Mutating an antibody Fv against a MarR family protein

The starting design is an antibody Fv modelled against a MarR family protein from the Rhizobium/Agrobacterium group.

Target: MVPSGSITADGLSFSALASRRILENKLPEETAQARLKQIGMMNVLHYMVNAGRELTVATIVAETGLTRTGVNEVILPLVQKGLVIERLSTNTMGRGKARVFTVSSALLPSPSDR

Starting design: VH: EVQLQESGPSLVKPSQTLSLTCSVTGDSITNGYSSWIRKFPGNKLEYMGYINYEGDTNYHPSLKSRISITRDTSKNQYYLQLNSVTTEDTATYYCARILFYYWGQGTSVTVSS VL: DIVLTQSPATLSVTPGDSVSLSCRASQSDDGIPHWYQQKSHESPRLLIKYPSELISGIPSRFSGSGSGTDFTLSINSVETEDFGMYFCQQLQFGMSTFGGGTKLEIK

Co-folded model of the target and the binder:
């Protein structure tokens, strides 16, 4: 595992940058409580990625204890905000295959900052 | 404020290609999903498909052989192309974004000889 | 594929009546159900987002309920401006399925 101390190109930690992006990008009819859940979810996702875990609805359910619908309710706004990327098979959406997510590279350390 | 506006022809002949544009202001199409929906003369809505933030597309299975959704991120526009139209494609066409919170006004398209 | 069945297809009522519109999914999925109103010559308008959150500006006579595969939109004391089409939707990351709609019309 790479030690923490990850600072983005902006000089912010993942948590601080994700929080700023979520709080400053309010979607229509979005509550403050929903934004706090989004911040919490981003930190869980970051932890899971650093632990080498694949991000799917099932693995996020296992990690958080939320229902599948509850996970989707939090993830949908994050996808709309560009903080989470959904990867889909080009031929199989909706066939019961797990969707795979990644965290936006904008929230991660630049590869050139070594 | 986010606004979506459909544009394109109101009349298309059978067997031709229907081409529509959705112009978006107040939000970048490089985030989230950009969708097309149509409403038939019987008040039935049909979800047609999307193009996402990475340019990936997904289409309603009944349209997959005829539909294409594309985008131009520099113009903040996305497009619908529907090939080989028939009178059954007569509908009002909508674009929608931001978890279907924002819709365009719709554009009525008639497919007729 | 998920099919959303709305019932009844048409509901004829007198202003002041209270009504319930049904939406049933053919199977449980991870989708987020929403409800839309569409009046003549207008675009669909979001009324209720999952599970029962009323959108700002929508009158309190509208409410949503349900879980799993069965969802209901209720209108207490229908007013003349409420007549039109009502659609349920299951939203899943941009992909979506709409129900067939319920037409609410004056008796």
């Amino acid at each position: 595992m790479v030690p923490s101390g990850s600072i983005t190109a902006d000089g912010l930690s993942f948590s601080a940058l994700a929080s700023r992006r979520i709080l400053e990008n309010k979607l229509p009819e979005e509550t403050a409580q929903a934004r706090l859940k989004q911040i919490g979810m981003m930190n869980v996702l970051h932890y899971m990625v650093n632990a080498g875990r694949e991000l799917t609805v099932a693995t996020i359910v296992a990690e958080t204890g939320l229902t599948r619908t509850g996970v989707n309710e939090v993830i949908l706004p994050l996808v709309q905000k560009g903080l989470v990327i959904e990867r889909l098979s080009t031929n199989t959406m909706g066939r019961g295959k797990a969707r795979v997510f990644t965290v936006s590279s904008a929230l991660l350390p630049s590869p050139s900052d070594r | 404020e986010v606004q979506l506006q459909e544009s394109g022809p109101s009349l298309v002949k059978p067997s031709q290609t229907l081409s529509l544009t959705c112009s978006v202001t107040g939000d970048s199409i490089t985030n989230g999903y950009s969708s097309w929906i149509r409403k038939f003369p019987g008040n039935k809505l049909e979800y047609m498909g999307y193009i996402n933030y990475e340019g990936d597309t997904n289409y309603h299975p009944s349209l997959k052989s005829r539909i294409s959704i594309t985008r131009d991120t520099s113009k903040n526009q996305y497009y619908l192309q529907l090939n080989s139209v028939t009178t059954e494609d007569t509908a009002t066409y909508y674009c929608a974004r931001i978890l279907f919170y924002y819709w365009g006004q719709g554009t009525s398209v008639t497919v007729s000889s | 594929d998920i099919v959303l069945t709305q019932s009844p297809a048409t509901l004829s009522v007198t202003p002041g009546d209270s009504v319930s519109l049904s939406c049933r999914a053919s199977q449980s999925d991870d989708g987020i159900p929403h409800w839309y109103q569409q009046k003549s010559h207008e675009s669909p308008r979001l009324l209720i987002k999952y599970p029962s959150e009323l959108i700002s500006g929508i009158p309190s006579r509208f409410s949503g309920s349900g879980s799993g595969t069965d969802f209901t939109l209720s209108i207490n004391s229908v007013e003349t401006e409420d007549f039109g089409m009502y659609f349920c939707q299951q939203l899943q990351f941009g992909m979506s399925t709409f129900g067939g709609g319920t037409k609410l019309e004056i008796k």

Every structure and binding outcome here is computed rather than measured. Numbering runs sequentially along each chain and follows no antibody convention.

Light-chain Ile32, Leu91 and Phe93 lie against the target helix bearing Asn72 and Leu76, and light-chain Asp30 forms a salt bridge with target Arg68. Heavy-chain Tyr33 and Tyr53 reach a target strand at Glu86 and Ile85. Heavy-chain Tyr101 and light-chain Lys49 meet the target loop containing Pro28 and Glu29. Each round mutates the working design, the best one so far.

Round 1. For heavy-chain D27I + light-chain I32K, predicted binding worsens sharply. Light-chain Ile32 rests against target Asn72, Glu73 and Leu76, whereas heavy-chain Asp27 only grazes target Gln80. The variant cannot be placed reliably. Burying a charge beside leucine may be costly, but the two mutations are not tested separately.

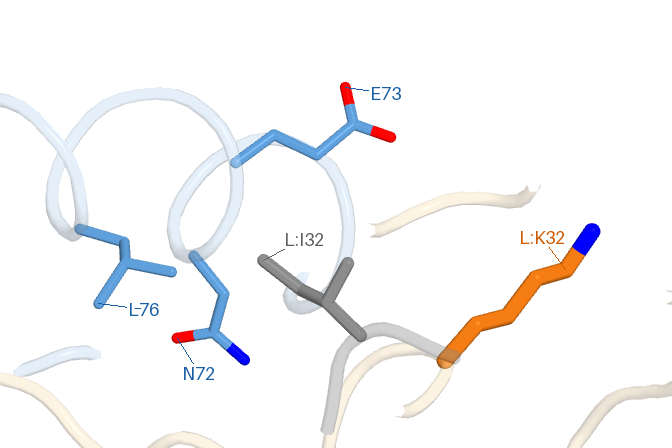
Light-chain I32K, with the old side chain gray, the new one orange, and target Asn72, Glu73 and Leu76 blue. Here and below, any dashes link polar atoms that lie close in one sampled model; the text goes by what most predictions agree on, which may be fewer bonds.

Round 2. The heavy-chain G32N variant is predicted to bind less tightly than the working design. Glycine brushes target Val79 and Gln80, while asparagine brushes target Asn25, Leu27 and Gln80. The binder shifts, and heavy-chain Tyr33 gains contact with target Gln80 but loses its hydrogen bond to Glu86. The added side chain may fit poorly among its present neighbours.

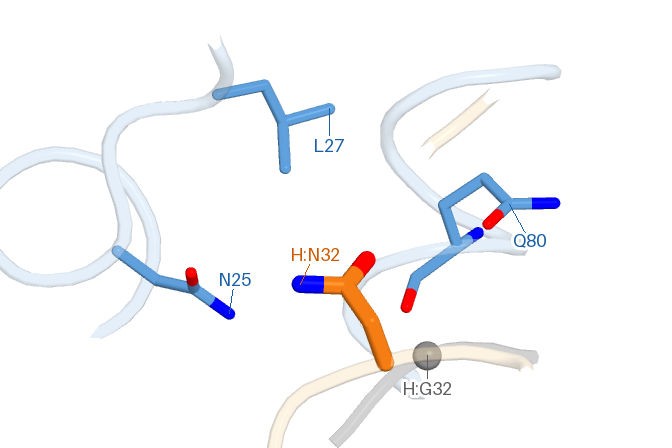
Heavy-chain G32N near target Asn25, Leu27 and Gln80, with the old binder superimposed on the new pose.

Round 3. Heavy-chain D27Y + Y53F is a large predicted setback. Originally, Asp27 skims target Gln80 and Tyr53 leans on target Ile85; afterwards, no dependable pose emerges. Either trading a charge for a ring or removing a hydroxyl could be responsible.

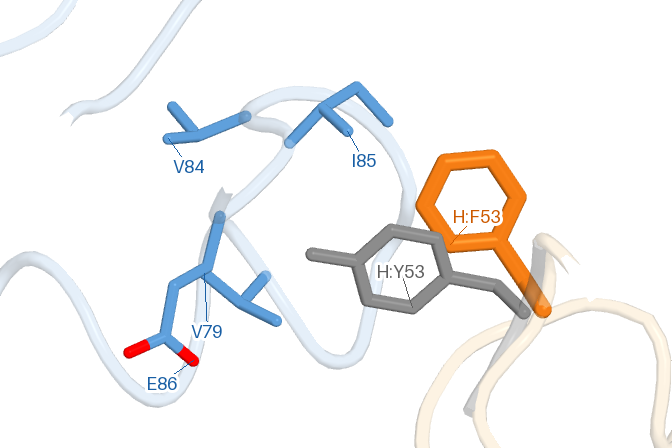
Heavy-chain Y53F overlaid on the earlier pose, beside target Val79, Val84, Ile85 and Glu86.

Round 4. With heavy-chain Y33L, predicted binding holds, and the working design stays unchanged. Leucine keeps the contact with target Val79 but cannot supply tyrosine's hydrogen bond to target Glu86. The backbone of light-chain Gly94 now bonds to that glutamate, which may compensate.

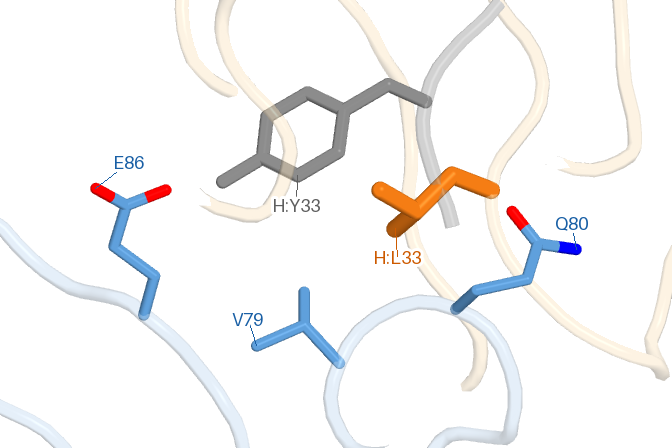
Heavy-chain Y33L beside target Val79, Gln80 and Glu86.

Round 5. The heavy-chain N58T variant is expected to bind more weakly. Neither side chain touches the target consistently, yet the binder moves and heavy-chain Tyr33 loses its bond to target Glu86. Since round 4 tolerates that loss, the contacts leave this result largely unexplained.

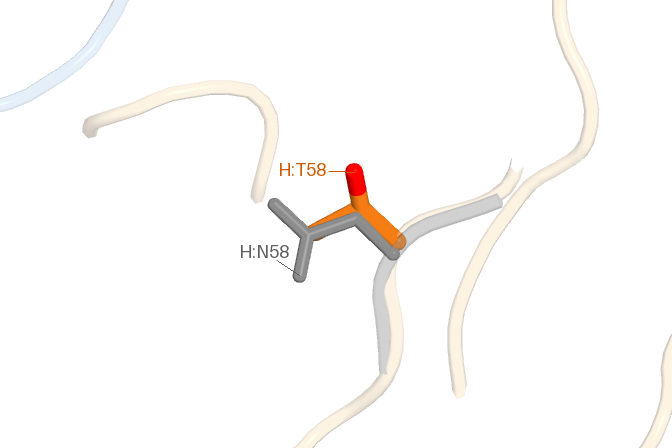
Heavy-chain N58T, with the old binder superimposed on the new pose and no target residue close enough to draw.

Round 6. Heavy-chain Y101R is computed to be a major setback. Tyrosine lies against target Pro28 and Glu29, and with arginine the binder finds no convincing placement. Aromatic rings stack well on proline, and a positive charge near the glutamate apparently cannot replace that fit.

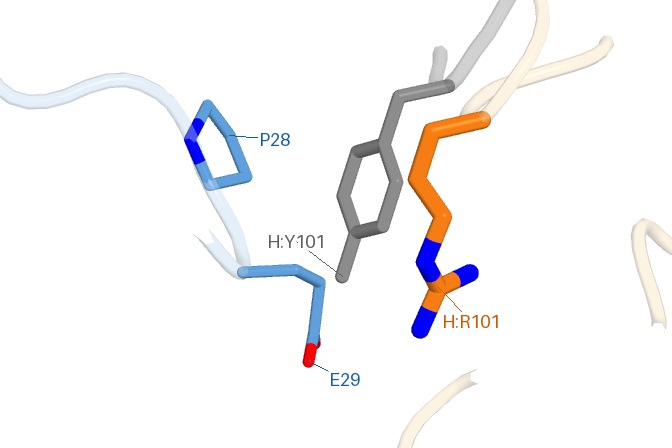
Heavy-chain Y101R beside target Pro28 and Glu29.

Round 7. For heavy-chain Y101S + light-chain F93Y, modelled binding deteriorates greatly. Serine removes the ring covering target Pro28, while tyrosine adds a hydroxyl where phenylalanine nestles among target Ile75, Leu76, Val79 and Phe101. The pose becomes uncertain, and either mutation could contribute.

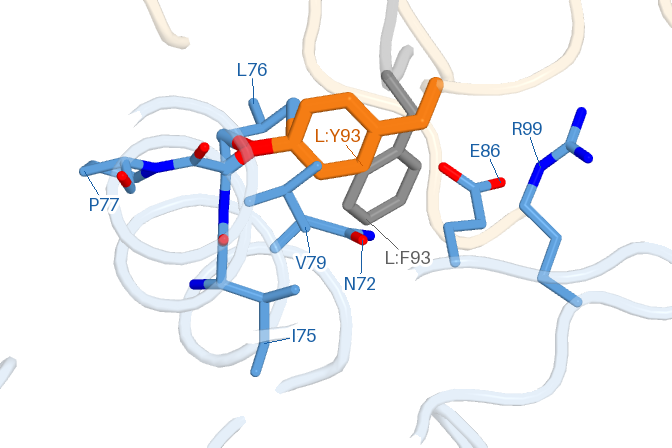
Light-chain F93Y among target Asn72, Ile75, Leu76, Val79, Glu86 and Arg99.

Round 8. The light-chain D30Y + Y50P variant is predicted to bind far less tightly. It gives up the charge paired with target Arg68 and the ring against target Thr69, and has no reliable pose. Proline may also distort CDR-L2, though these effects cannot be separated.

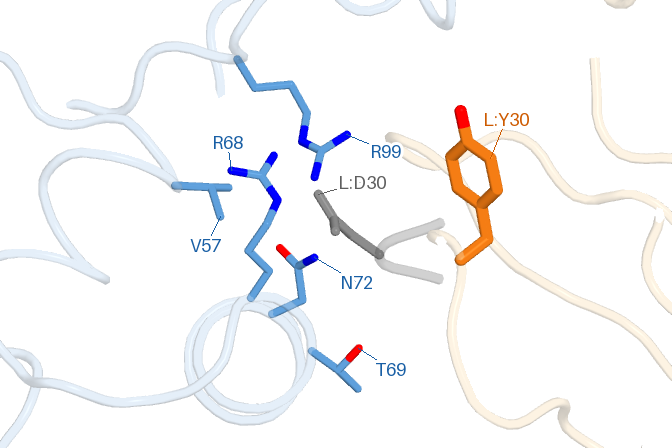
Light-chain D30Y overlaid on the earlier pose, near target Arg68, Thr69 and Asn72.

Round 9. Light-chain K49A is a severe predicted setback. This framework lysine lies along target Glu29 and hydrogen-bonds to its backbone. Alanine has neither the reach nor a side-chain donor, which plausibly explains why the variant cannot be positioned with confidence.

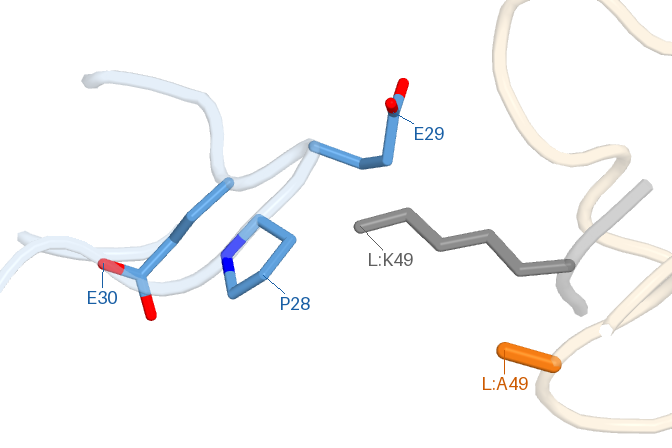
Light-chain K49A beside target Pro28, Glu29 and Glu30.

Round 10. With heavy-chain G32D + light-chain L91S, predicted binding falls steeply. Aspartate introduces charge where glycine skims target Val79 and Gln80, and serine removes a hydrophobic partner of target Leu76. Either might account for the lack of a trustworthy pose.

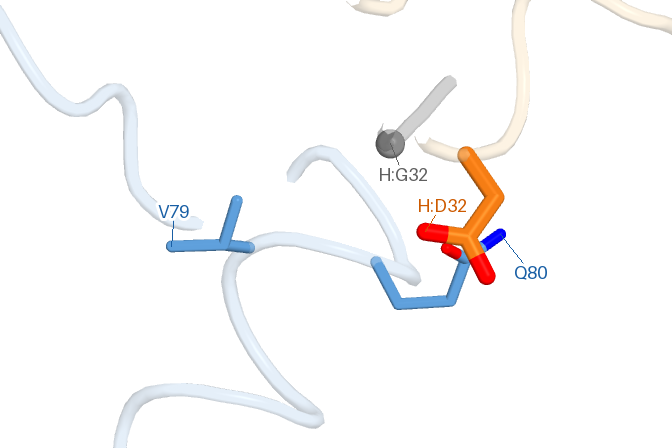
Heavy-chain G32D overlaid on the earlier pose, near target Val79 and Gln80.

Round 11. The heavy-chain N52H variant is predicted to bind more tightly and becomes the working design. Asparagine hardly reaches target Glu86, whereas histidine rests on it and hydrogen-bonds to its backbone, suggesting that the larger polar ring spans a gap. Heavy-chain Glu54 also gains a salt bridge to target Arg87, and heavy-chain Tyr101 a hydrogen bond to target Glu29.

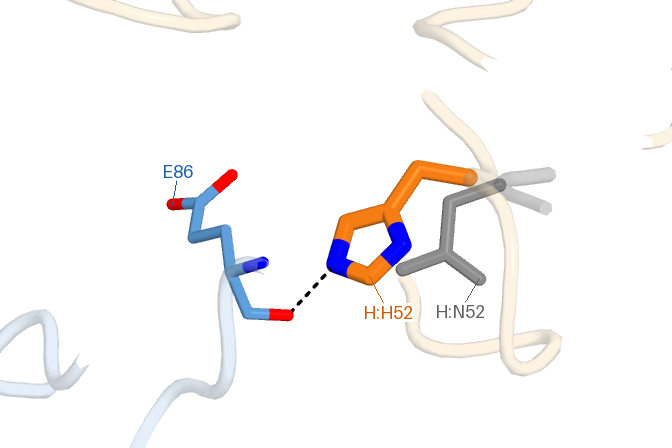
Heavy-chain N52H beside target Glu86.

Round 12. Heavy-chain N31S + G32N + Y33L + Y53P is a predicted improvement and is carried forward. Ser31 bonds through its backbone to target Asn25, and Asn32 settles against target Gln80. Leu33 forfeits the bond to target Glu86 but makes a backbone-to-backbone hydrogen bond with target Gln80. Pro53 meets target Gly82, while heavy-chain His52 takes over target Ile85 and bonds to the backbone of target Val84. A closer main-chain fit may outweigh losing the recently gained bonds to target Arg87 and Glu29. No single mutation earns the credit, but G32N is unfavorable alone and Y33L neutral, so context appears to matter.

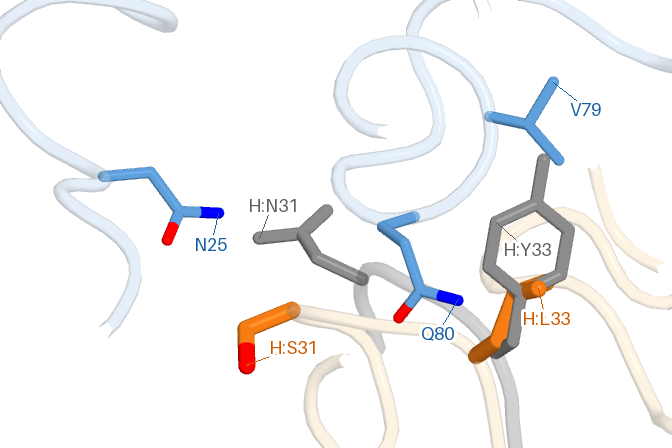
Heavy-chain Y33L + N31S near target Asn25, Val79 and Gln80, with the old binder superimposed on the new pose.

Round 13. For heavy-chain N58G + light-chain D29S + G31N + F93Y, computed binding worsens. Light-chain Asn31 and Tyr93 hydrogen-bond to target Asn72, and light-chain Ser29 makes no lasting contact. Glycine loses the bond from heavy-chain Asn58 to the backbone of target Glu86, and heavy-chain Leu33 leaves target Val79. Such losses may outweigh the new bonds.

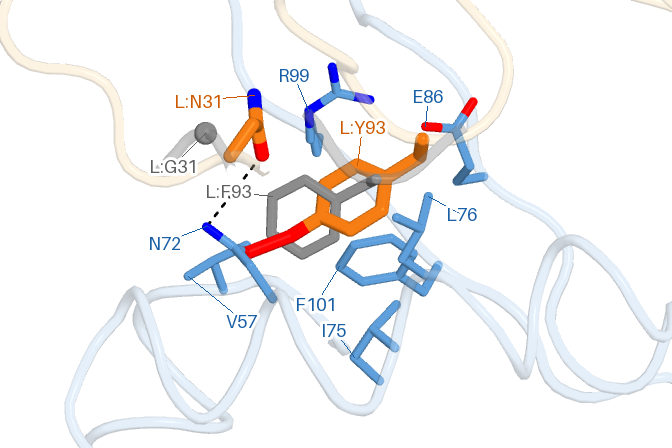
Light-chain F93Y + G31N near target Asn72, Ile75, Glu86 and Phe101.

Round 14. The light-chain M95L variant is expected to bind less tightly. A faint contact with target Glu86 gives way to one with target Leu88, while light-chain Ile32 and Phe93 gain contact with target Leu76. These changes do not explain the decline.

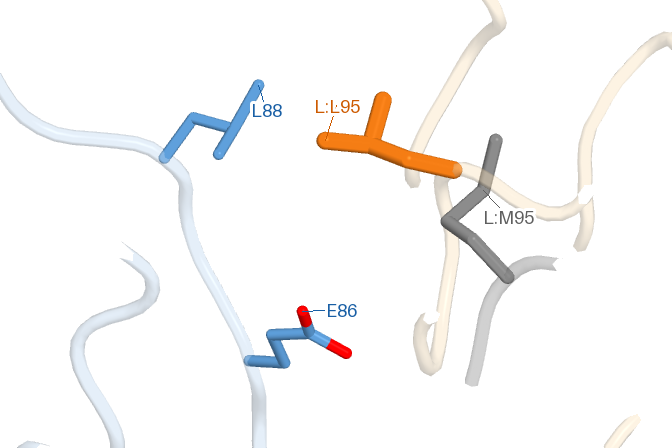
Light-chain M95L near target Glu86 and Leu88.

Round 15. Heavy-chain E54G + light-chain D29I + Y50E + F93S is a modelled setback. Glycine drops a hydrogen bond to target Ser104, and isoleucine finds no steady partner. Light-chain Glu50 loses tyrosine's bond to target Glu73 and brings like charges together. Serine touches target Glu86 but vacates the patch formed by target Val57, Val71, Ile75 and Phe101. Several of these changes could share the blame.

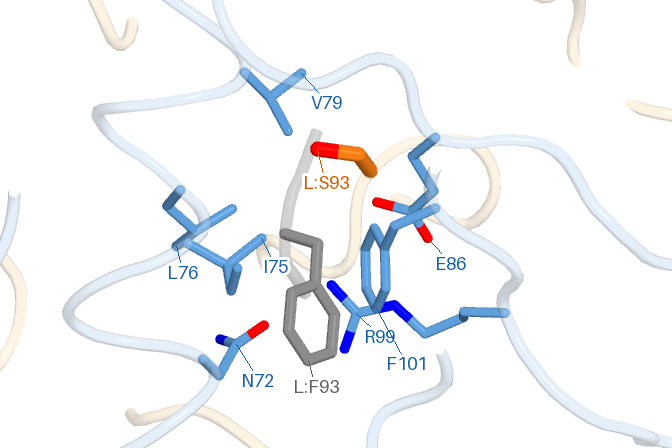
Light-chain F93S near target Asn72, Ile75, Glu86 and Phe101.

Round 16. With light-chain K49R + Q92Y, predicted binding improves, and both mutations are kept. Lysine bonds to the target backbone at Glu29, while arginine, with its broader array of donors, reaches both Pro28 and Glu29. Tyrosine, like glutamine, only brushes the target, now including Arg95. Heavy-chain Asn58 and light-chain Met95 gain contact with target Leu88. Firmer anchoring of the loop is a plausible cause, though neither mutation is isolated.

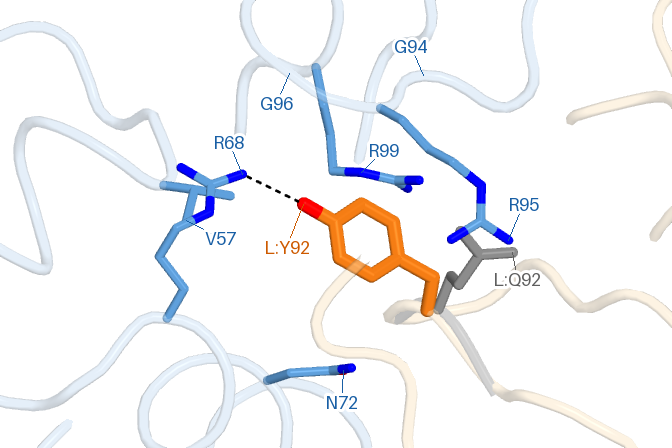
Light-chain Q92Y near target Asn72, Arg95 and Arg99.

The best design overall comes from round 16 and carries heavy-chain N31S + G32N + Y33L + N52H + Y53P and light-chain K49R + Q92Y. It is predicted to bind far better than the start, with a confidently modelled interface.

Final design: VH: EVQLQESGPSLVKPSQTLSLTCSVTGDSITSNLSSWIRKFPGNKLEYMGYIHPEGDTNYHPSLKSRISITRDTSKNQYYLQLNSVTTEDTATYYCARILFYYWGQGTSVTVSS VL: DIVLTQSPATLSVTPGDSVSLSCRASQSDDGIPHWYQQKSHESPRLLIRYPSELISGIPSRFSGSGSGTDFTLSINSVETEDFGMYFCQQLYFGMSTFGGGTKLEIK

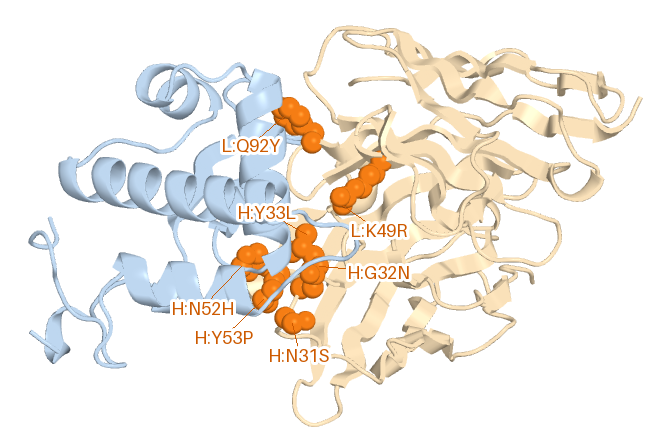
The whole final complex, with the target pale blue, the binder pale orange, and side chains that differ from the start as orange spheres.

The predictions favor a binder that engages the target's loop, helix and strand together. At target Pro28 and Glu29, they favor an aromatic ring at heavy-chain 101 and a long, positively charged hydrogen-bond donor at light-chain 49. Along the helix, the preferred design keeps light-chain Asp30 opposite target Arg68 and hydrophobic side chains at light-chain 32, 91 and 93, although this evidence comes from combined mutations. At the strand, the predictions favor histidine at heavy-chain 52, bonded to the target backbone, with heavy-chain Ser31, Asn32, Leu33 and Pro53 taken as a set near target Gln80 and Gly82. They also favor retaining heavy-chain Asn58 and light-chain Met95. They disfavor shortening light-chain 49, removing the ring at heavy-chain 101 and, less certainly, putting charged or small polar residues against the helix's hydrophobic face.